Designing a minibinder against a TerB family protein

A small alanine, set among bulky leucines and an isoleucine, lies at the middle of a helical site on the target, a TerB family tellurite resistance protein from Olleya. Lysines and glutamates border this nonpolar patch.

Target sequence: MSNSTNLQQQLYQNLGKLFYAIAMSDGVVENSEIEALKKAVHNLWNNSKDAVVMVDAFHWLNDDREYTSEQCFKSFTQFKKANQDLFSEEIKKKIKDTAIAIASSFAKTNKSELLLLAKLEIELNKD

Starting binder, 85 residues: SSELKKAYKEIKEELKKIRKEIEKAKKNKSKDLKKLKKHVEFLIIIFKMLVEDHKNSDDEDDNEEDLEMFEELLQMLNDLLAMIQ

In silico complex, binder last:
Amino acid sequence: MSNSTNLQQQLYQNLGKLFYAIAMSDGVVENSEIEALKKAVHNLWNNSKDAVVMVDAFHWLNDDREYTSEQCFKSFTQFKKANQDLFSEEIKKKIKDTAIAIASSFAKTNKSELLLLAKLEIELNKD
Amino acid sequence: SSELKKAYKEIKEELKKIRKEIEKAKKNKSKDLKKLKKHVEFLIIIFKMLVEDHKNSDDEDDNEEDLEMFEELLQMLNDLLAMIQ
Repeated sequence: MSNSTNLQQQLYQNLGKLFYAIAMSDGVVENSEIEALKKAVHNLWNNSKDAVVMVDAFHWLNDDREYTSEQCFKSFTQFKKANQDLFSEEIKKKIKDTAIAIASSFAKTNKSELLLLAKLEIELNKD
Repeated sequence: SSELKKAYKEIKEELKKIRKEIEKAKKNKSKDLKKLKKHVEFLIIIFKMLVEDHKNSDDEDDNEEDLEMFEELLQMLNDLLAMIQ
């Protein structure tokens, strides 16, 4: 029970890293991207205690600013590779829908975000 | 630009792997072909957006090499989709 709960928190912490990587991909996190994440947590992740952990991790990274988009994305992919059983098709769909919502949250999606979405799709398709 | 070239090379290698997966799925008549089709279609959407964004950009840093990379990857994706259909 405690290992399962801890692993679930790690999942959502690493999702926070992923979504921060997307939002920070061009070096600036917009308020609209923060609001898109919060909206997705409510609408797609049911605002559960565990899902709020991803918002907390995002805010911590955004406040800290010590980690790059690339570092955060790499950290996420390392976690996913080590914990593939956590990434059901339902979870993968929610991850992609959330990433798209963040990337689409301001007037124009940029090359950095689009490339990161492509890399995310490729990563989630790997076994 | 250096990060773009790294991403391009990585994505290109992954598309070569997807090609092999499509060939295997067709030979085995696997249900995986439907999943591969959706995967390729999603990537096509992204690279169409990358090409369109680059062509419509007034950005002074528009790089013809970047457009060539995106167009090559999009062509590879269209070829993969044709193999599935």

Initially, the binder's second helix lays Leu43, Ile46 and Phe47 against that alanine, target Ala118, while its first and third helices add flanking contacts. Every structure and binding outcome described here is computed rather than measured. Each mutant is made from, and compared with, the template, meaning the best design so far. All mutations are in the binder.

Mutant 1. What happens with Leu4 to Val and Lys20 to Pro, both in helix 1? Result: Predicted affinity rises, and this becomes the template. Leu4 rested on target Leu115, which the shorter valine only grazes. Binder Ala7 now meets that leucine, perhaps because the helix can settle closer, and binder Lys35 gains a salt bridge to target Asp127. Position 20 has no lasting contact either way.

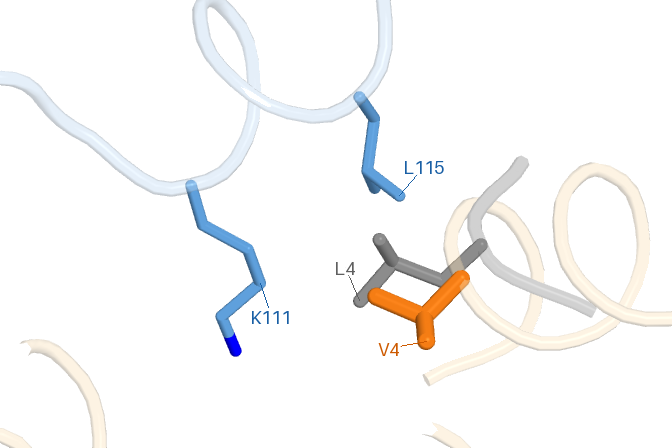
Leu4 to Val beside target Lys111 and Leu115, with the old side chain gray, the new one orange and target residues blue. Each close-up shows one of several predicted models, with close polar atoms joined by dashes; only those that persist from model to model count as bonds in the text.

Mutant 2. How do Ala7 to Asn in helix 1 and Phe42 to Leu in helix 2 fare? Result: The pair is predicted to be tolerated, without gain, so the template stays. Asn7 keeps target Leu115 and adds a hydrogen bond to Lys119, while the smaller Leu42 keeps target Glu121 but loses Ile100. Gain and loss may cancel.

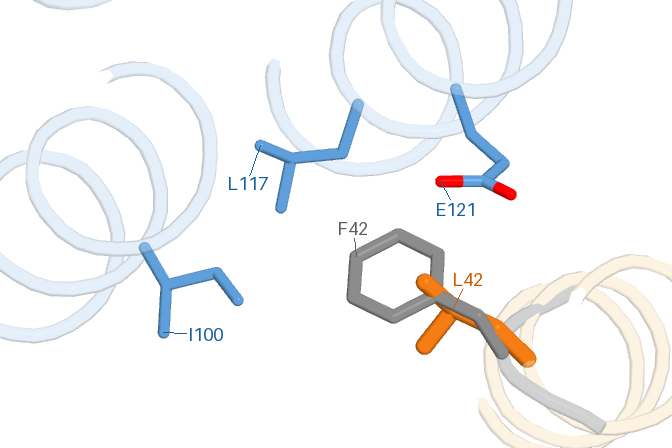
Phe42 to Leu, with target Ile100, Leu117 and Glu121.

Mutant 3. What about Lys35 to His and His39 to Lys in helix 2? Result: Predicted affinity falls sharply. Position 35 trades salt bridges to target Glu89 and Asp127 for simple contact with Glu89. Position 39 loses target Ile122 and its hydrogen bonds to Glu121 and Asn125. A positive charge at 39 may suit this lysine-bearing target helix poorly, though neither mutation is tested alone.

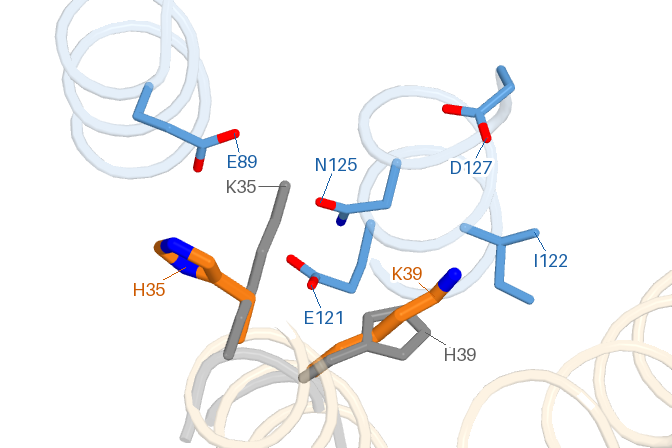
His39 to Lys and Lys35 to His, with target Glu89, Glu121, Ile122, Asn125 and Asp127.

Mutant 4. What follows from Met49 to Gln in helix 2 and Met69 to His in helix 3? Result: Predicted binding is stronger, and both mutations enter the template. Glutamine lies against target Leu114 as methionine did, and position 69 stays off the interface. The contacts do not explain the gain.

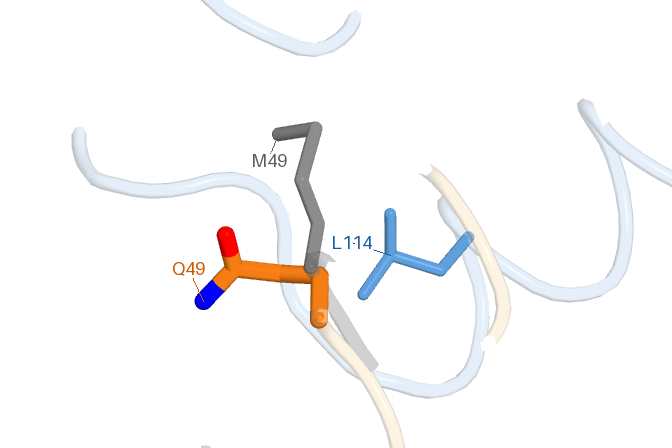
Met49 to Gln beside target Leu114.

Mutant 5. What do Ile11 to Asn in helix 1 and Phe42 to Lys do? Result: They are expected to hurt. Ile11 sat against target Ile122, which asparagine merely brushes. Lys42 loses the ring's contact with target Ile100 and brings its positive charge near target Lys96. Both polar replacements probably cover these nonpolar spots less well.

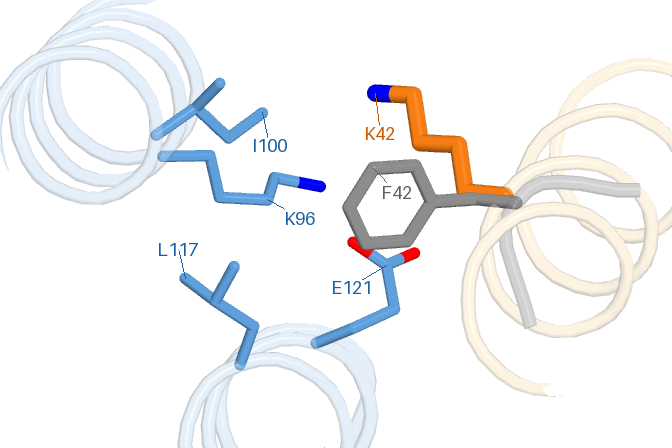
Phe42 to Lys, with target Lys96, Ile100, Leu117 and Glu121.

Mutant 6. How does the binder respond to His39 to Glu and Glu52 to Ser in helix 2, plus Phe70 to Tyr in helix 3? Result: The combination is predicted to be advantageous and becomes the template. His39 touched target Glu121, Ile122 and Asn125, whereas glutamate keeps only Asn125. Position 52 remains out of contact, and Tyr70 just skims target Lys111, where phenylalanine rested. Binder Asp53 gains contact with target Lys108, but binder Asp66 loses its salt bridge to Lys111. These changes, mostly losses, leave the improvement unexplained.

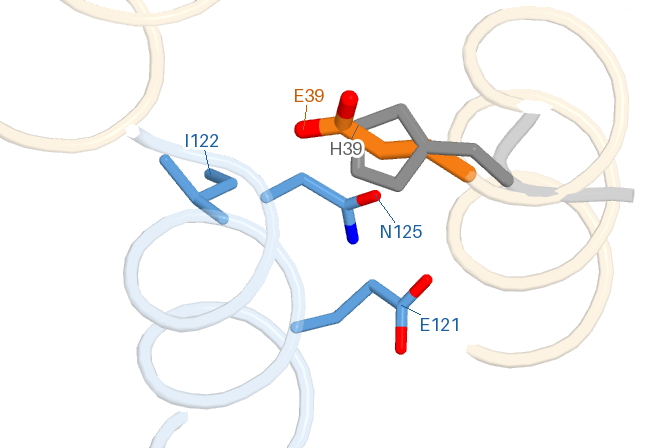
His39 to Glu, with target Glu121, Ile122 and Asn125.

Mutant 7. What comes of Ile11 to Met with Asp66 to Tyr, in helices 1 and 3? Result: Predicted binding is weaker. Methionine retains target Ile122 but loses Lys119, and Tyr66 gives up aspartate's marginal contact with target Lys111. Binder Glu3, Val4 and Lys6 also lose contacts, suggesting that branched isoleucine seats helix 1 better.

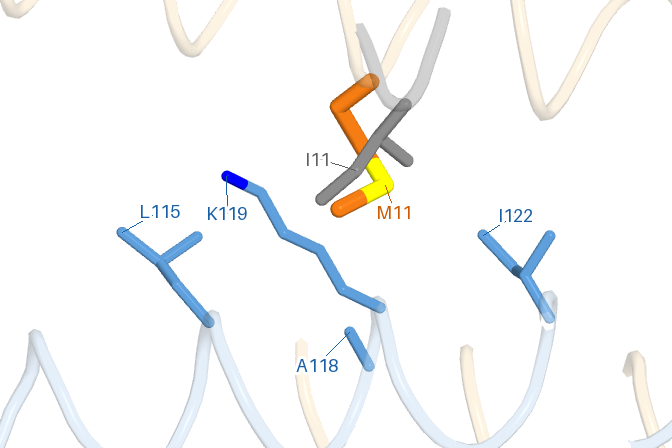
Ile11 to Met, with target Leu115, Ala118, Lys119 and Ile122.

Mutant 8. What is the effect of Lys38 to Pro in helix 2 and Glu64 to Pro in helix 3? Result: Predicted affinity is about the same, and the template stands. Before and after, position 38 hardly reaches target Glu121 and position 64 has no stable contact. Proline often disturbs helices, but these peripheral sites may limit the cost, even though binder Lys35 loses its salt bridge to target Glu89.

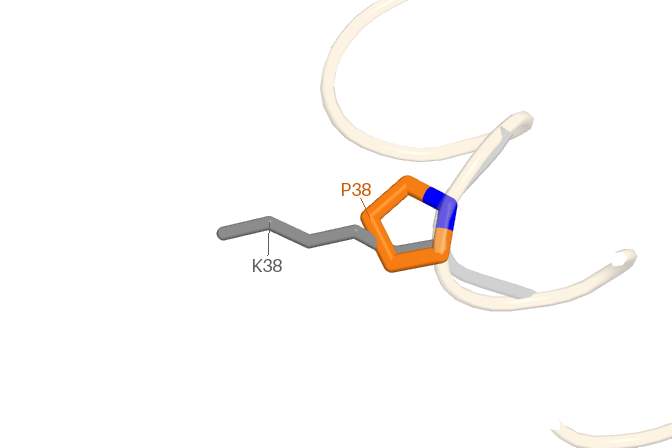
Lys38 to Pro, with no target residue near enough to draw.

Mutant 9. How do Lys38 to Ile and Ile46 to Met, both in helix 2, perform? Result: Predicted binding holds level, and neither is kept. Position 38 stays at the fringe. Met46 preserves isoleucine's contacts with target Leu114 and Leu117 and adds Ala118, so either nonpolar side chain seems to serve.

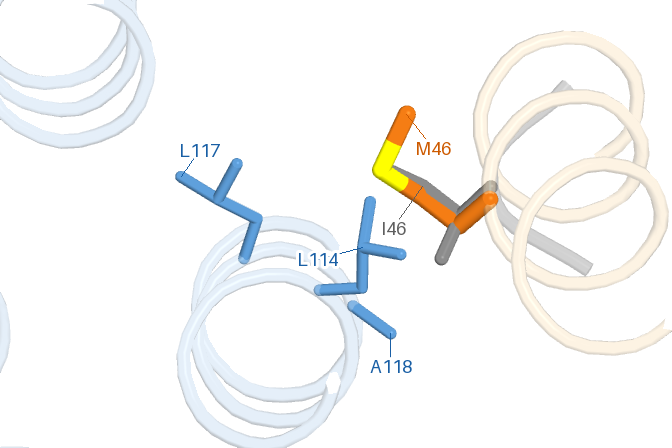
Ile46 to Met, with target Leu114, Leu117 and Ala118.

Mutant 10. What happens with Glu3 to Tyr and Glu14 to Trp in helix 1? Result: This mutant is expected to be a weaker binder. Tyr3 exchanges a hydrogen bond to target Ser112 for contact with Leu115. Trp14 still touches target Ile122 but cannot form glutamate's salt bridge to Lys126. That lost charge pair may matter, or the large rings may displace the helix, since binder Val4, Ala7 and Ile11 also shed contacts.

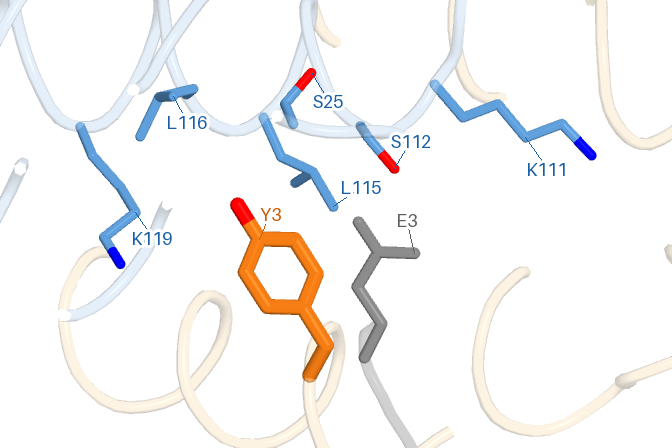
Glu3 to Tyr, with target residues including Ser112, Leu115 and Leu116.

Mutant 11. What about Lys6 to Arg and Glu10 to Tyr in helix 1? Result: Predicted affinity barely moves, leaving the template in place. Arginine maintains the salt bridge to target Glu70. Tyr10 removes a like charge near that glutamate, lies along target Lys119, Ile122 and Glu123, and hydrogen bonds to Glu123. These gains may only repay the loss of Glu10's salt bridge to Lys119.

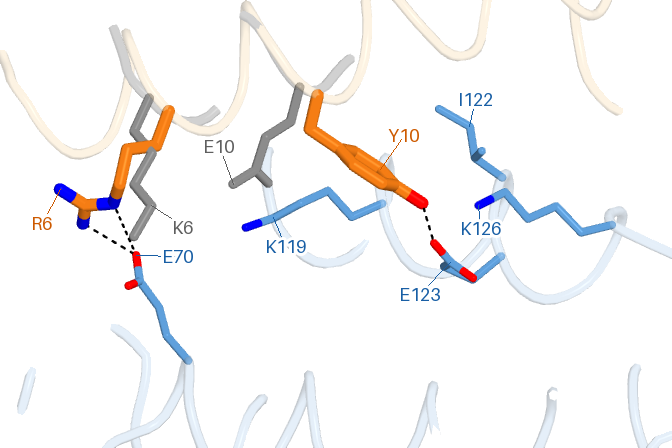
Glu10 to Tyr and Lys6 to Arg, with target Glu70, Lys119, Ile122, Glu123 and Lys126.

Mutant 12. What follows from Glu10 to Arg, together with Leu43 to Phe and Phe47 to Trp in helix 2? Result: The set is predicted to be severely damaging. No reliable bound arrangement emerges, so the new contacts are unknown. In the template, Leu43 and Phe47 both meet target Ala118, and larger side chains may not fit there. Arginine also cannot replace glutamate as a charge partner for target Lys119.

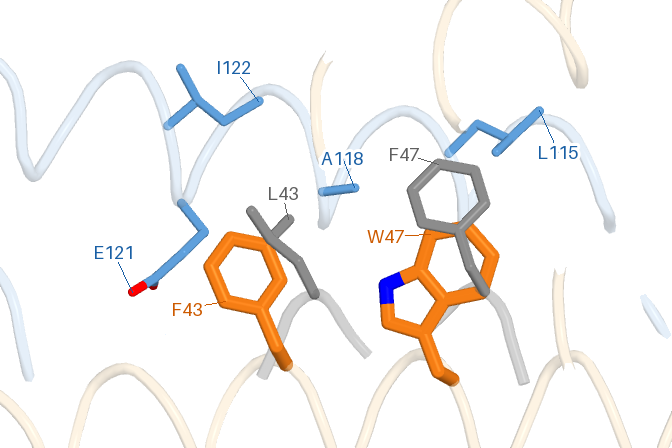
Leu43 to Phe and Phe47 to Trp, with target Leu115, Ala118, Glu121 and Ile122.

Mutant 13. What do Val4 to Ala and Phe47 to Arg do? Result: Predicted binding is far weaker. Alanine keeps valine's contact with target Lys111, but Arg47 finds no lasting partner where phenylalanine covered target Leu115 and Ala118. Replacing a ring with a charge over this nonpolar patch is the likely cause.

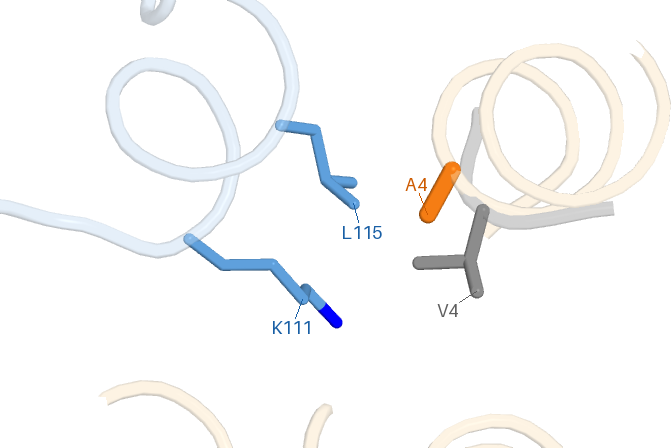
Val4 to Ala, with target Lys111 and Leu115.

Mutant 14. How do Val4 to Pro and Glu10 to Phe fare? Result: They are predicted to be tolerated, with no advantage to carry forward. Pro4 leaves target Lys111 and only brushes Leu115. Phe10 replaces the salt bridge to target Lys119 with packing along Lys119, Ile122 and Glu123, apparently an even trade, as with tyrosine.

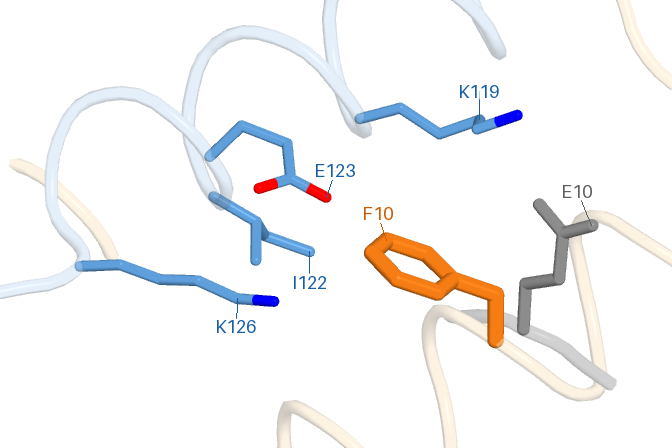
Glu10 to Phe, with target Lys119, Ile122, Glu123 and Lys126.

Mutant 15. What comes of Val4 to Ala with Glu39 to Val? Result: Predicted affinity is essentially unchanged, and the template remains. Ala4 loses target Lys111, while Val39 keeps target Asn125 and adds Glu121. Position 39 seems not to need a negative charge. Tolerance of Ala4 here also points to Arg47 as the problem in mutant 13.

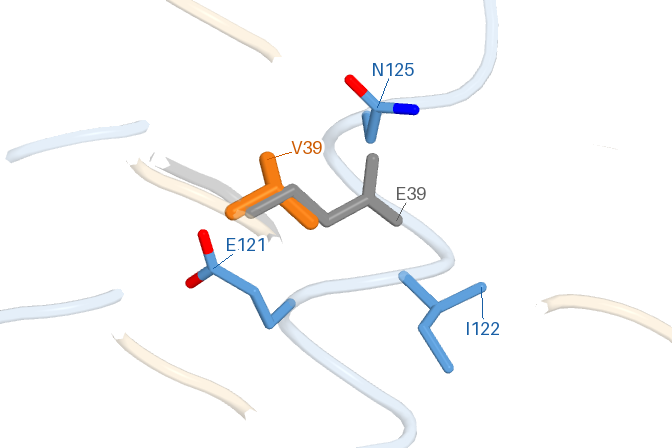
Glu39 to Val, with target Glu121, Ile122 and Asn125.

Mutant 16. What is the effect of Glu10 to Ile, Leu43 to Phe and Phe47 to Leu? Result: Predicted affinity falls steeply. Ile10 touches target Lys119 without the former salt bridge. Phe43 keeps target Ala118 and Glu121 but loses Ile122, and Leu47 loses both Leu115 and Ala118. Swapping the leucine and phenylalanine preserves their nonpolar character, so shape probably matters too.

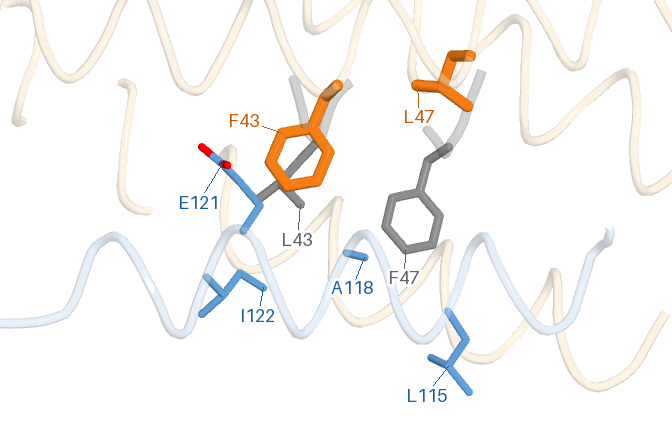
Leu43 to Phe and Phe47 to Leu, with target Leu115, Ala118, Glu121 and Ile122.

Mutant 17. How does the binder respond to Glu10 to Pro in helix 1 and Leu50 to Glu in helix 2? Result: It is expected to be a much weaker binder. Leu50 spanned target Lys111, Leu114 and Leu115, but glutamate holds only Leu114. Pro10 loses the salt bridge to target Lys119 and makes no replacement. A charge among leucines, a proline within a helix, or both could be responsible.

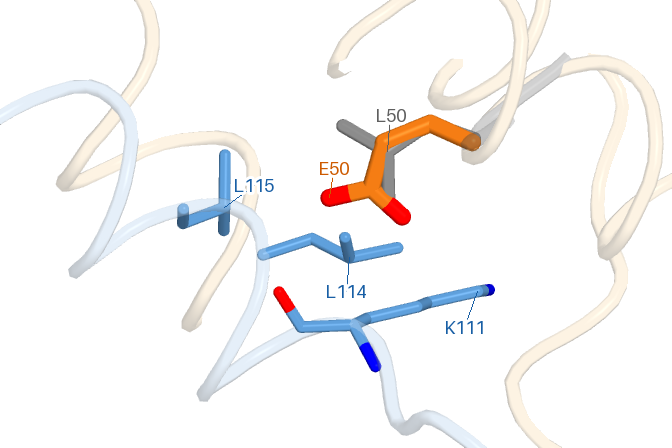
Leu50 to Glu, with target Lys111, Leu114 and Leu115.

The best design overall is mutant 6, with predicted binding far stronger than that of the starting binder and a confidently modelled interface. It carries Leu4 to Val, Lys20 to Pro, His39 to Glu, Met49 to Gln, Glu52 to Ser, Met69 to His and Phe70 to Tyr.

Final sequence: SSEVKKAYKEIKEELKKIRPEIEKAKKNKSKDLKKLKKEVEFLIIIFKQLVSDHKNSDDEDDNEEDLEHYEELLQMLNDLLAMIQ

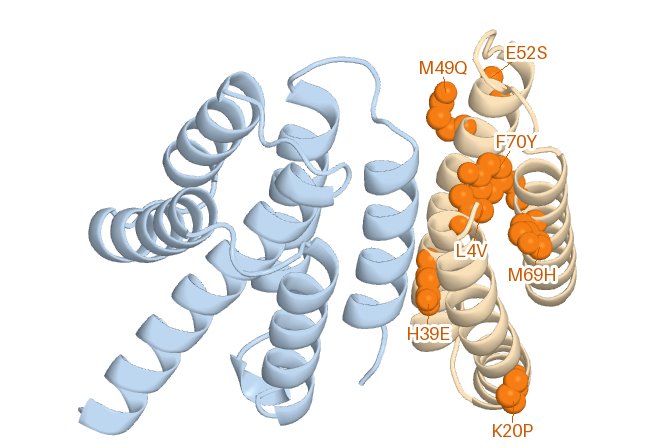
The final complex, with the target pale blue, the binder pale orange and side chains that differ from the start as orange spheres.

What does this target want from a binder? Because the mutations come in groups, each preference is an inference. The predictions favor a closely fitted nonpolar face on helix 2: Leu43 and Phe47 around target Ala118, Leu50 against target Leu114 and Leu115, isoleucine or methionine at 46, and phenylalanine or leucine at 42. On helix 1, they favor Ile11 against target Ile122 and Glu14 paired with target Lys126. Binder position 4 accepts small side chains, 10 accepts glutamate, tyrosine or phenylalanine, and 39 accepts glutamate or valine. The predictions disfavor charges at 42, 47 and 50, a larger side chain at 43, a reshaped one at 47, and possibly lysine at 39.